The target is an SH3 domain-containing protein from Sphingomonadales, and the sequence used here may be only one domain of it.

Target sequence: MDKPDPRSVPLRGDLAHIALAGKYFVPHYAVPQPRTVMPGGAPLLAADEDGGEELCSLMEGDSFEVLDIAGAWAWGCLSVDGPVGYVQLDRLEPLS

The binder is a nanobody of 125 residues.

Starting design: QVQLVESGGGSVQAGGSLRLSCAASGQTSSIYLLGWFRQAPGKEREGVAALNVGDGTTYYADSVKGRFTVSLDNAKNTVYLQMNSLKPEDTALYYCAALARSPRRTIIGYYEYYWGQGTQVTVSA

In silico complex, binder last:
């Protein structure tokens, strides 16, 4: 495959999930940081913007593996097999 | 930091064999993968073979499967690349690479590559 599906493979530009090391070459690999979805849930979006396409809905208590944080957005996945996308950072429990 | 020193490159006729070695030193406990990349003139660097140091899983580019074997001597922190049935298109500068835990303290932890200086492999038709 020329390019893996960004909604199912946690690989973006120069960054990928560490479990993809050896399969895809990028300069950096992130150690996933599991975080719990806050009460009220959160949409998983295809882009880091309000109004982006919703890929699915995460429920309170779901675990989301954070791979990158930029501004108000966390990029990550439910697992290395996806789905992959963006969640607003304030919808994830802070690290204690 | 991780330091990598390659050896074993050279010139061979097509169909021949070579064995590359790469000795790792420094903070070797931080290494996740050890492996080999190559770069031919005018081409992008590409992965050739790698080995997960924790579980021994090996990875190979399709173009080298069945011909190249990556292996690790843990006692010596040395990764090898056995290259058999060499073809002219295998001609390249071969780099040892280590994917190791970044020493920077960041909110998200990550791994990044450290590189050797490269060893030339030349395969004549």
């Amino acid at each position: 495959m020329d390019k893996p599906d960004p909604r199912s493979v946690p690989l973006r530009g120069d960054l990928a999930h560490i479990a993809l090391a050896g399969k895809y070459f990028v300069p950096h690999y992130a150690v996933p940081q599991p975080r719990t979805v806050m009460p009220g849930g959160a949409p998983l979006l295809a882009a880091d913007e309000d109004g982006g396409e919703e890929l699915c809905s995460l429920m309170e208590g779901d675990s989301f593996e954070v791979l990158d944080i930029a501004g108000a957005w966390a990029w990550g996945c439910l697992s290395v097999d996806g789905p992959v996308g963006y969640v607003q950072l304030d919808r994830l429990e802070p690290l204690s | 930091q991780v330091q990598l020193v390659e050896s074993g490159g050279g010139s061979v006729q097509a169909g021949g064999s070579l064995r590359l070695s790469c000795a790792a030193s420094g903070q070797t406990s931080s290494i996740y993968l050890l492996g080999w990349f190559r770069q031919a003139p005018g081409k992008e660097r590409e992965g050739v073979a790698a080995l997960n140091v924790g579980d021994g899983t090996t990875y190979y580019a399709d173009s080298v499967k069945g011909r190249f074997t990556v292996s690790l001597d843990n006692a010596k922190n040395t990764v090898y690349l056995q290259m058999n049935s060499l073809k002219p298109e295998d001609t390249a500068l071969y780099y040892c690479a280590a994917l190791a835990r970044s020493p920077r303290r960041t909110i998200i932890g990550y791994y990044e590559y450290y590189w050797g200086q490269g060893t030339q492999v030349t395969v004549s038709a």

Residues are numbered sequentially along each chain as shown, not by an antibody numbering scheme. Every structure and every outcome below comes from a structure prediction model; no assay has measured binding.

In the modelled complex, the starting design covers a largely hydrophobic face of the target. CDR3 does most of the work. The binder's Ile108 sits against the target's Gln33, Val66 and Leu67, while its neighbours Ile107 and Gly109 make backbone hydrogen bonds to Gln33 and Val31. Further along the loop, Tyr110 rests on Ala30, Tyr111 covers Ile18 and Val31 and pairs through its backbone with Tyr29, and Tyr113 lies against Phe25 and Tyr29. Leu99, at the loop's other end, also meets Tyr29. CDR1 contributes Tyr32, on Ile18 and Ala21, and Leu33, on Ala21. CDR2 contributes Tyr59, on Gly22 and Lys23. Two framework residues, Phe37 and Trp115, complete the contact with Phe25.

Each step below makes one edit to the best design so far.

## Step 1: Y113H

Tyr113 is near the end of CDR3, where its ring lies against the target's Phe25 and Tyr29. The edit replaces it with histidine. In our computational screen, Y113H is predicted to weaken binding, and the starting design is kept. His113 still meets Phe25 but no longer reaches Tyr29, although the binder's Ile108 gains a contact with Ile69. A likely reason is that histidine is smaller and more polar than tyrosine, and so suits this aromatic patch less well.

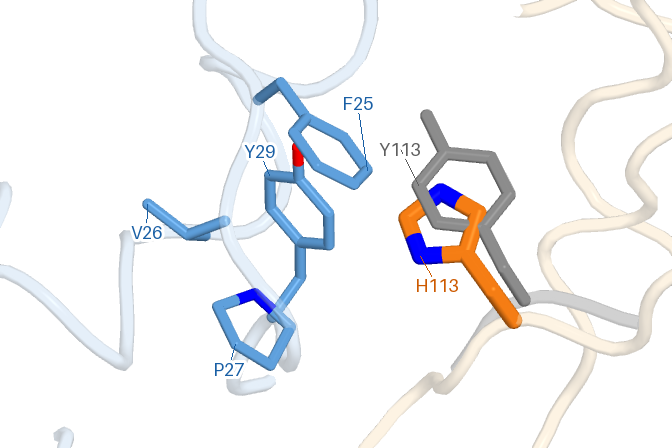
Close-up of Y113H, with the old side chain in gray, the new one in orange and the target's Phe25, Val26, Pro27 and Tyr29 in blue. The close-ups each come from a single predicted structure, whose polar contacts are dashed; the text follows the consensus of the predictions, so the two can differ.

## Step 2: R101Y

Arg101 is in the first part of CDR3, at the margin of the interface, where it only grazes the target's Val31. Consider R101Y, which exchanges a charged chain for an aromatic one. Relative to the best design so far, the predicted affinity for the target is much lower, and the edit is dropped. Tyr101 makes no lasting contact with the target, and the binder's Ile108 shifts, losing Gln33 and gaining Asp68. These modest changes do not explain so large a predicted loss.

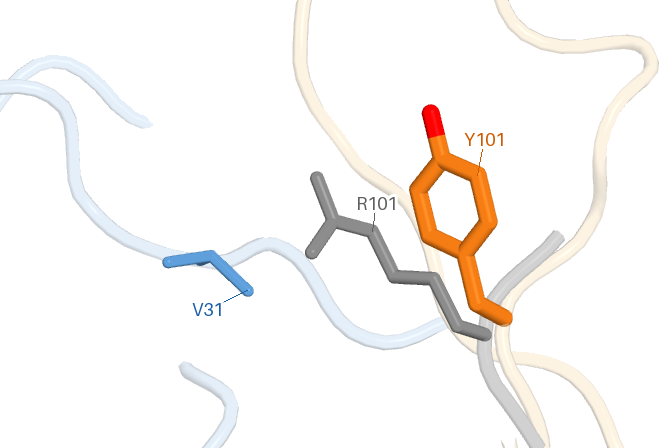
Close-up of R101Y beside the target's Val31.

## Step 3: G109P

Gly109 sits in the middle of CDR3 and pairs with the target's Val31 through its backbone alone, having no side chain to offer. The edit puts proline there. The complex between the target and the G109P variant is predicted to bind more tightly than the best design so far, so G109P is carried forward. Pro109 keeps the backbone hydrogen bond and adds side-chain contact with Val31 and Gln33, while the neighbouring Ile107 loses its backbone hydrogen bond to Gln33. The gain plausibly comes from placing a nonpolar side chain against Val31.

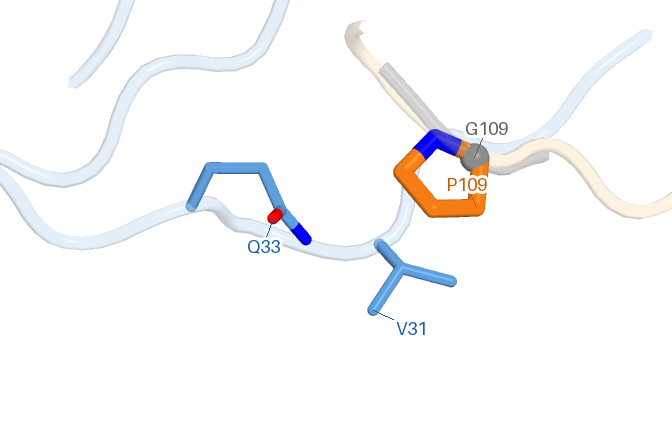
Close-up of G109P beside the target's Val31 and Gln33.

## Step 4: Y59L

Tyr59, the CDR2 contribution to the interface, now rests on the target's Gly22. The edit replaces its ring with the shorter, aliphatic leucine. In our computational screen, Y59L is predicted to weaken binding, and Tyr59 stays. Leu59 still sits on Gly22, so the list of contacts does not show what is lost. Tyrosine's larger surface may simply cover the glycine better.

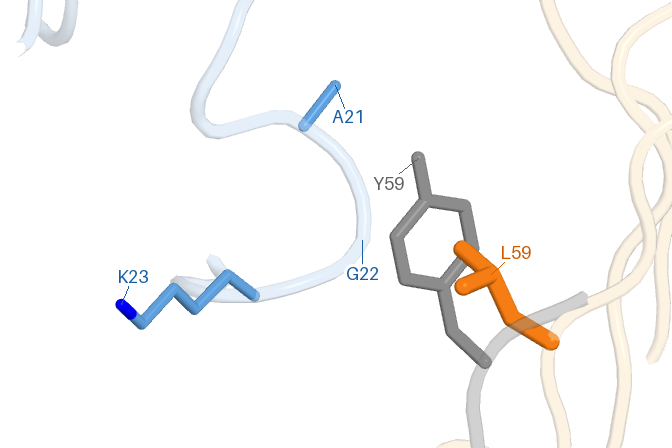
Close-up of Y59L beside the target's Ala21, Gly22 and Lys23.

## Step 5: Y110P

In the best design so far, Tyr110 of CDR3 lies against the target's His28. Consider Y110P, which removes the aromatic ring and sets a second proline beside Pro109. Relative to the best design so far, the predicted affinity is far lower, and the edit is not kept. Pro110 merely brushes His28 and Tyr29. The disturbance also spreads: Pro109 loses its backbone hydrogen bond with Val31, Tyr32 leaves Ala21 and Tyr59 leaves Gly22, while Ile108 gains Asp68 and Tyr111 gains side-chain contact with Tyr29. Proline's restricted backbone probably upsets the loop, on top of the lost ring.

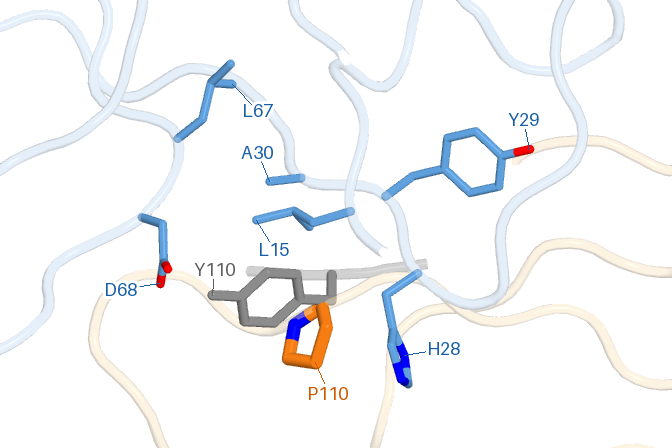
Close-up of Y110P beside the target's Leu15, His28, Tyr29, Ala30, Leu67 and Asp68.

## Step 6: L99N

Leu99, early in CDR3, presses its aliphatic side chain against the target's Tyr29. The edit substitutes asparagine, similar in size but polar. The complex between the target and the L99N variant is predicted to bind less tightly than the best design so far, and Leu99 remains. Asn99 still touches Tyr29, so the contact survives while its character changes. A polar amide is likely a poorer partner than leucine for this mostly nonpolar spot.

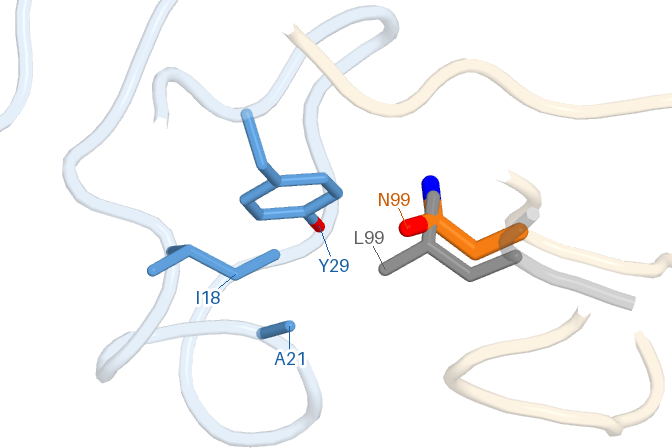
Close-up of L99N beside the target's Ile18, Ala21 and Tyr29.

## Step 7: Y32V

Tyr32 of CDR1 spreads over the target's Ile18 and Ala21. The edit trims it to valine, which is still hydrophobic but much smaller. In our computational screen, Y32V is predicted to leave binding about unchanged, and the best design so far stands as it was. Val32 just grazes Ile18 and no longer meets Ala21. The tyrosine's visible contacts therefore seem to add little to the prediction, perhaps because Ala21 is still covered by Leu33.

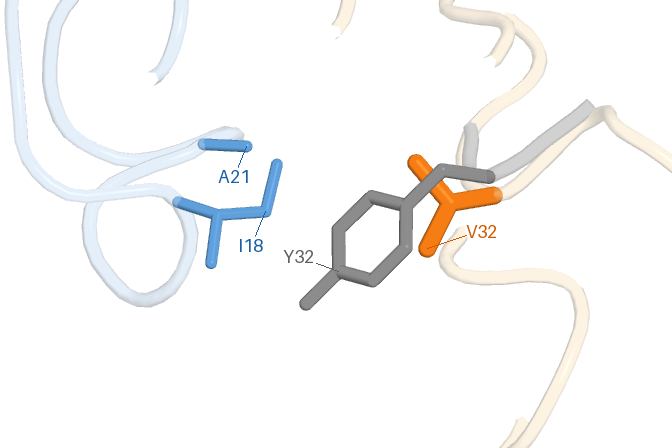
Close-up of Y32V beside the target's Ile18 and Ala21.

## Step 8: P109F

Position 109 now holds proline, which contacts the target's Val31 and Gln33 and keeps its backbone hydrogen bond with Val31. Consider P109F, which puts a large aromatic ring in its place. Relative to the best design so far, the predicted affinity is lowered, and Pro109 stays. Phe109 keeps the backbone bond and the contact with Val31 but gives up Gln33. Elsewhere Ile107 gains Leu95, and Glu112 gains a hydrogen bond to His28. These additions do not rescue the prediction, possibly because the ring is too bulky here.

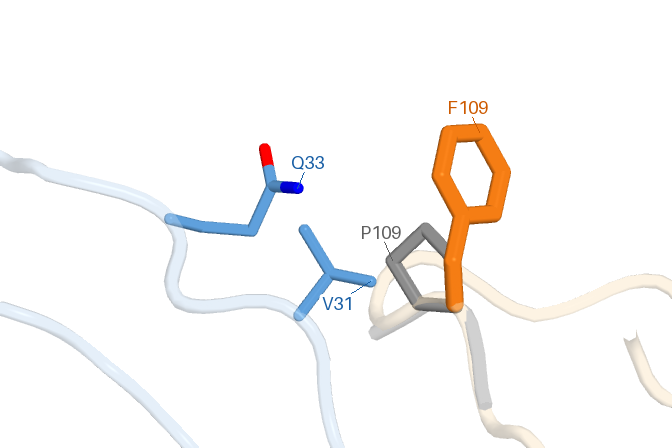
Close-up of P109F beside the target's Val31 and Gln33.

## Step 9: I108W

Ile108, at the centre of CDR3, sits among the target's Gln33, Val66 and Leu67. The edit brings in tryptophan, also hydrophobic but far larger. The complex between the target and the I108W variant is predicted to bind much less tightly than the best design so far, and Ile108 is retained. The model cannot place Trp108 with any certainty, so its contacts cannot be read. Its size is the likeliest problem, since its hydrophobicity matches the site.

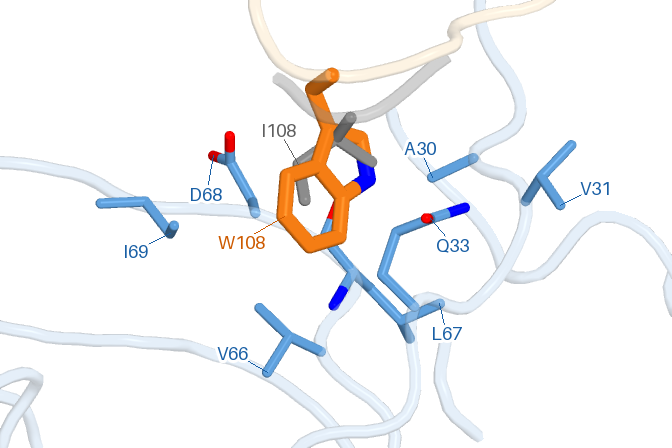
Close-up of I108W beside the target's Ala30, Val31, Gln33, Val66, Leu67, Asp68 and Ile69.

## Step 10: L99G

This edit returns to Leu99 and its contact with the target's Tyr29, and removes the side chain altogether. In our computational screen, L99G is predicted to weaken binding greatly, and leucine stays. The position of Gly99 is not predicted reliably. Glycine leaves nothing to cover Tyr29 and adds flexibility to the loop, and either could contribute.

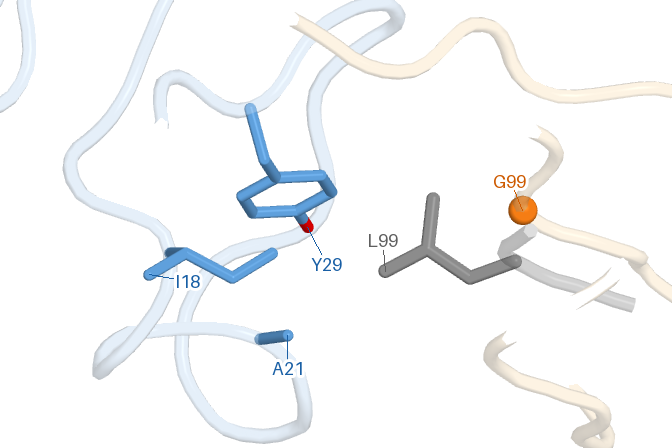
Close-up of L99G beside the target's Ile18, Ala21 and Tyr29.

## Step 11: P109I

Pro109 again touches Val31 and Gln33 on the target. Consider P109I, which replaces the ring of proline with a branched aliphatic chain. Relative to the best design so far, the predicted affinity is neither clearly raised nor lowered, and proline is kept. Ile109 preserves the backbone hydrogen bond and the contact with Val31, loses Gln33, and is accompanied by a new contact between Ile107 and Leu95. Proline's particular shape therefore does not appear essential.

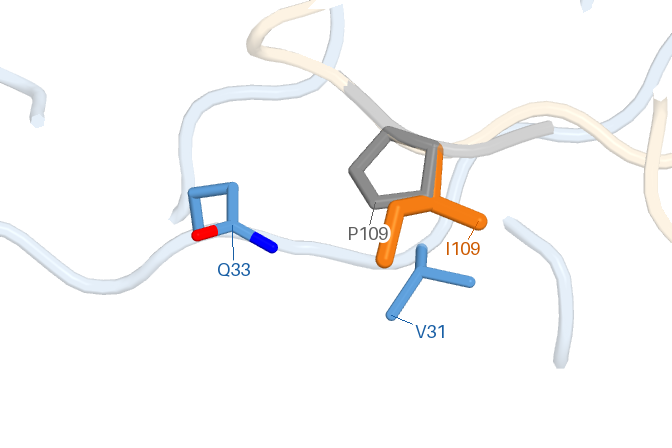
Close-up of P109I beside the target's Val31 and Gln33.

## Step 12: L33V

Leu33 of CDR1 reaches the target's Ala21. The edit shortens it to valine. The complex between the target and the L33V variant is predicted to bind far less tightly than the best design so far, and Leu33 stays. Val33 has no stable contact with the target, and Tyr32 also comes away from Ala21. Valine is just as nonpolar in kind, so its shorter reach is the probable fault.

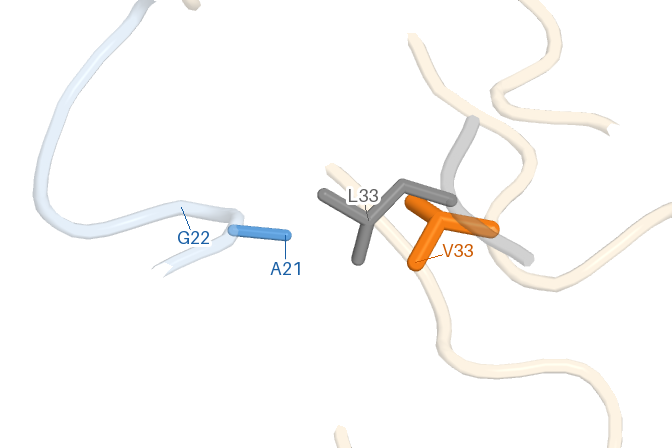
Close-up of L33V beside the target's Ala21 and Gly22.

## Step 13: L33M

The same leucine, on the target's Ala21, is now exchanged for methionine, which is long, flexible and nonpolar. In our computational screen, L33M is predicted to leave binding about unchanged, and leucine is kept. Met33 holds Ala21 and extends to Gly22. This fits the idea that the position needs a hydrophobic chain long enough to reach the target.

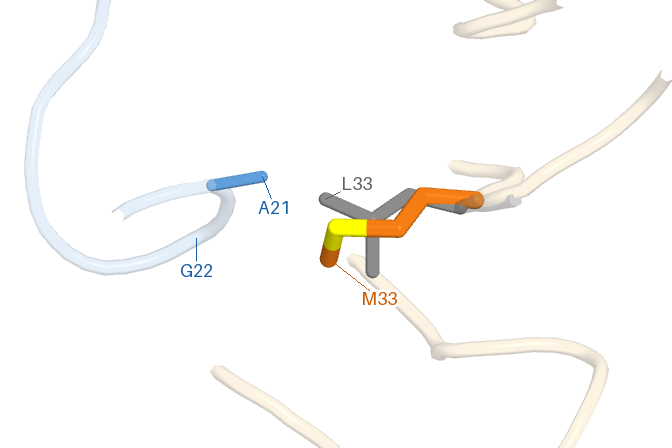
Close-up of L33M beside the target's Ala21 and Gly22.

## Step 14: Y111F

Tyr111 of CDR3 covers the target's Ile18 and Val31 and forms a backbone hydrogen bond with Tyr29. Consider Y111F, which removes only the hydroxyl group. Relative to the best design so far, the predicted affinity is essentially the same, and the tyrosine stays. Phe111 reproduces every one of these contacts, which suggests that the ring matters here more than the hydroxyl.

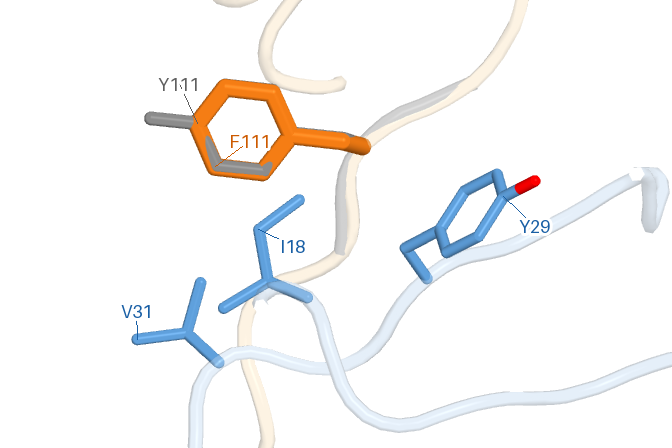
Close-up of Y111F beside the target's Ile18, Tyr29 and Val31.

## Step 15: L99H

Leu99, still resting on the target's Tyr29, is replaced by histidine, a polar ring. The complex between the target and the L99H variant is predicted to bind far less tightly than the best design so far, and the edit is dropped. The model gives no dependable placement for His99. As with asparagine, polarity is a plausible cause.

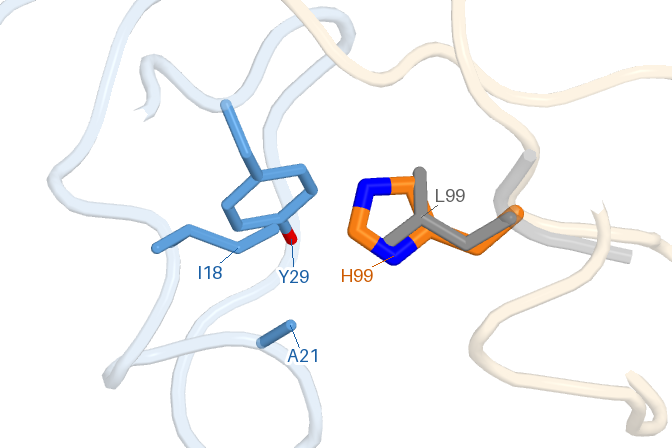
Close-up of L99H beside the target's Ile18, Ala21 and Tyr29.

## Step 16: I108G

Ile108 is tested again in its place against Gln33, Val66 and Leu67 of the target, this time by deleting its side chain. In our computational screen, I108G is predicted to weaken binding greatly, and isoleucine remains. Gly108 only skims Gln33, and Pro109 loses its own contact with that residue. Ile107 picks up Asp68 and Ile69 but evidently does not compensate. The loss of a central hydrophobic side chain is the simplest explanation.

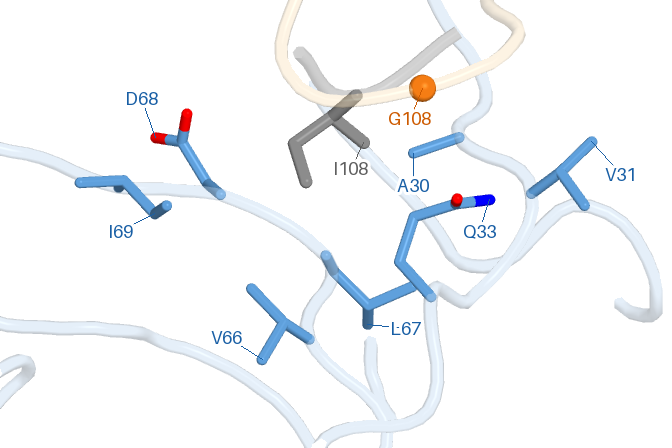
Close-up of I108G beside the target's Ala30, Val31, Gln33, Val66, Leu67, Asp68 and Ile69.

## Step 17: P109A

Consider P109A, which cuts Pro109, with its contacts to the target's Val31 and Gln33, down to a single methyl group. Relative to the best design so far, the predicted affinity is about the same, and proline stays. Ala109 keeps the backbone hydrogen bond and the contact with Val31 but not the one with Gln33. A small nonpolar side chain seems to be enough here.

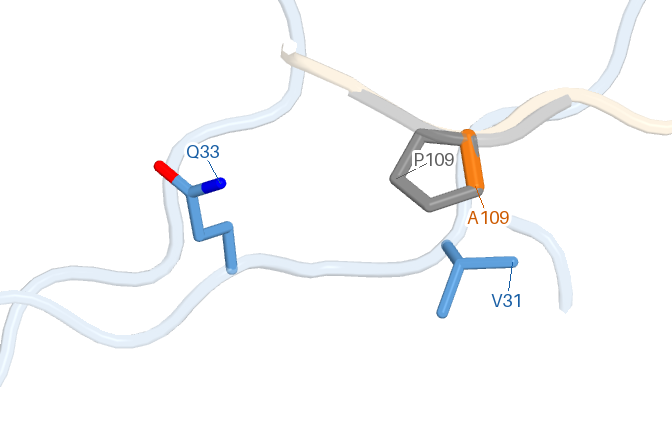
Close-up of P109A beside the target's Val31 and Gln33.

## Step 18: R101L

Arg101, at the edge of the interface, has no lasting contact with the target in the best design so far. The edit replaces it with leucine, which is uncharged and hydrophobic. The complex between the target and the R101L variant is predicted to bind more tightly than the best design so far, and R101L is carried forward with G109P. Leu101 itself only skims Val31, while Ile107 gains Leu95 and Ile108 gains Asp68. The benefit may come through these neighbours, but the contacts do not settle it.

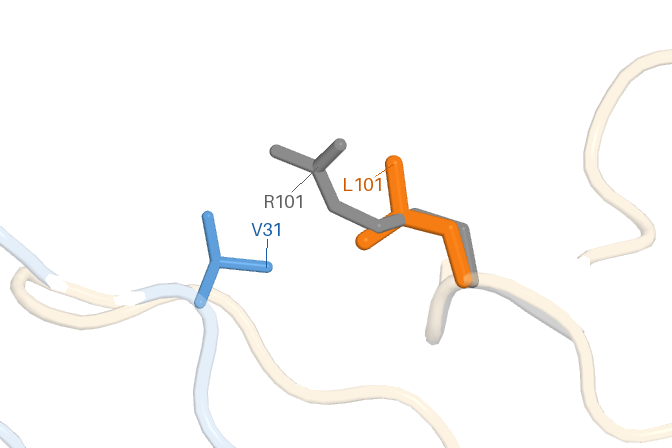
Close-up of R101L beside the target's Val31.

## Step 19: L99K

Leu99, against the target's Tyr29, is replaced by lysine, which is long and positively charged. In our computational screen, L99K is predicted to weaken binding greatly, and leucine is kept. Lys99 has no confidently predicted position. Burying a charge at a mostly nonpolar contact is expected to be costly, which may explain the result.

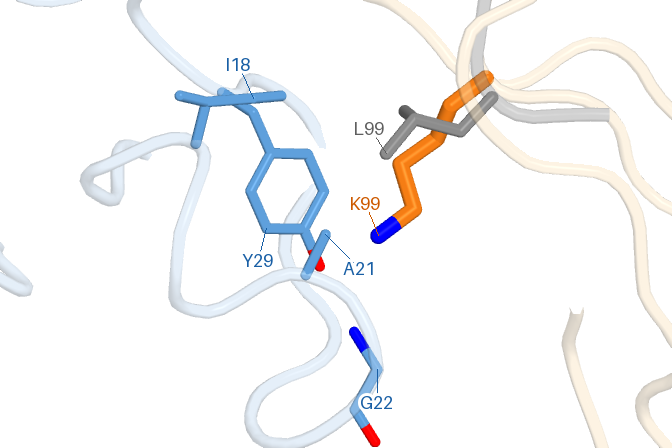
Close-up of L99K beside the target's Ile18, Ala21, Gly22 and Tyr29.

## The final design

The overall best is the starting design with G109P + R101L. It is predicted to bind far more tightly than the start, and the model is confident of its interface.

Final design: QVQLVESGGGSVQAGGSLRLSCAASGQTSSIYLLGWFRQAPGKEREGVAALNVGDGTTYYADSVKGRFTVSLDNAKNTVYLQMNSLKPEDTALYYCAALALSPRRTIIPYYEYYWGQGTQVTVSA

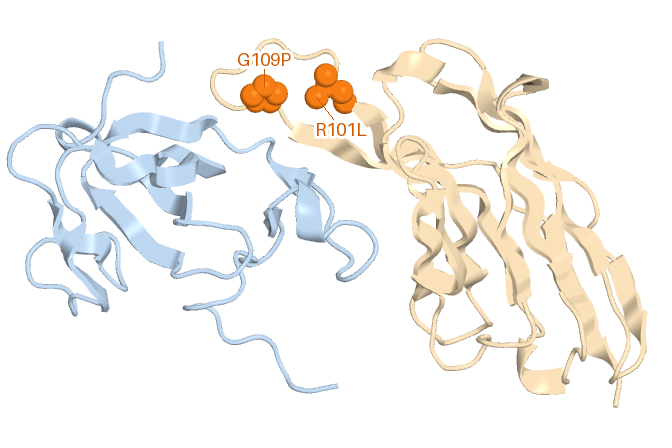
The whole final complex, with the target in pale blue, the binder in pale orange and the side chains that differ from the start as orange spheres.

## What this target wants from a binder

The predictions favor a binder that lays a hydrophobic CDR3 across the target's face, supported by CDR1 and CDR2. At the centre, position 108 wants a mid-sized aliphatic chain against Gln33, Val66 and Leu67: both glycine and tryptophan are predicted to cost a great deal. Position 99 favors leucine on Tyr29, and every replacement tried, whether polar, charged or absent, is predicted to do worse. Position 33 needs a nonpolar chain with reach, since leucine and methionine serve equally while valine falls short.

Next to the target's Val31, position 109 favors a modest nonpolar side chain. Proline, alanine and isoleucine are predicted to be about equal, and both glycine and phenylalanine worse than proline. Aromatic rings are favored at 113, against Phe25 and Tyr29, and at 111, where phenylalanine does as well as tyrosine. Tyrosine is also preferred at 59 and 110, though each was tested with only one replacement, and proline at 110 may do its harm through the backbone. Position 32 tolerates a smaller residue.

Position 101 is the least understood. Leucine is predicted to help and tyrosine to hurt badly, though the two were tested on different backgrounds and neither makes firm contact, so hydrophobicity alone is not a safe guide there. Overall, the predictions advise against polar or charged groups facing Tyr29, against oversized rings in the middle of CDR3, and against trimming the side chains that fill its centre.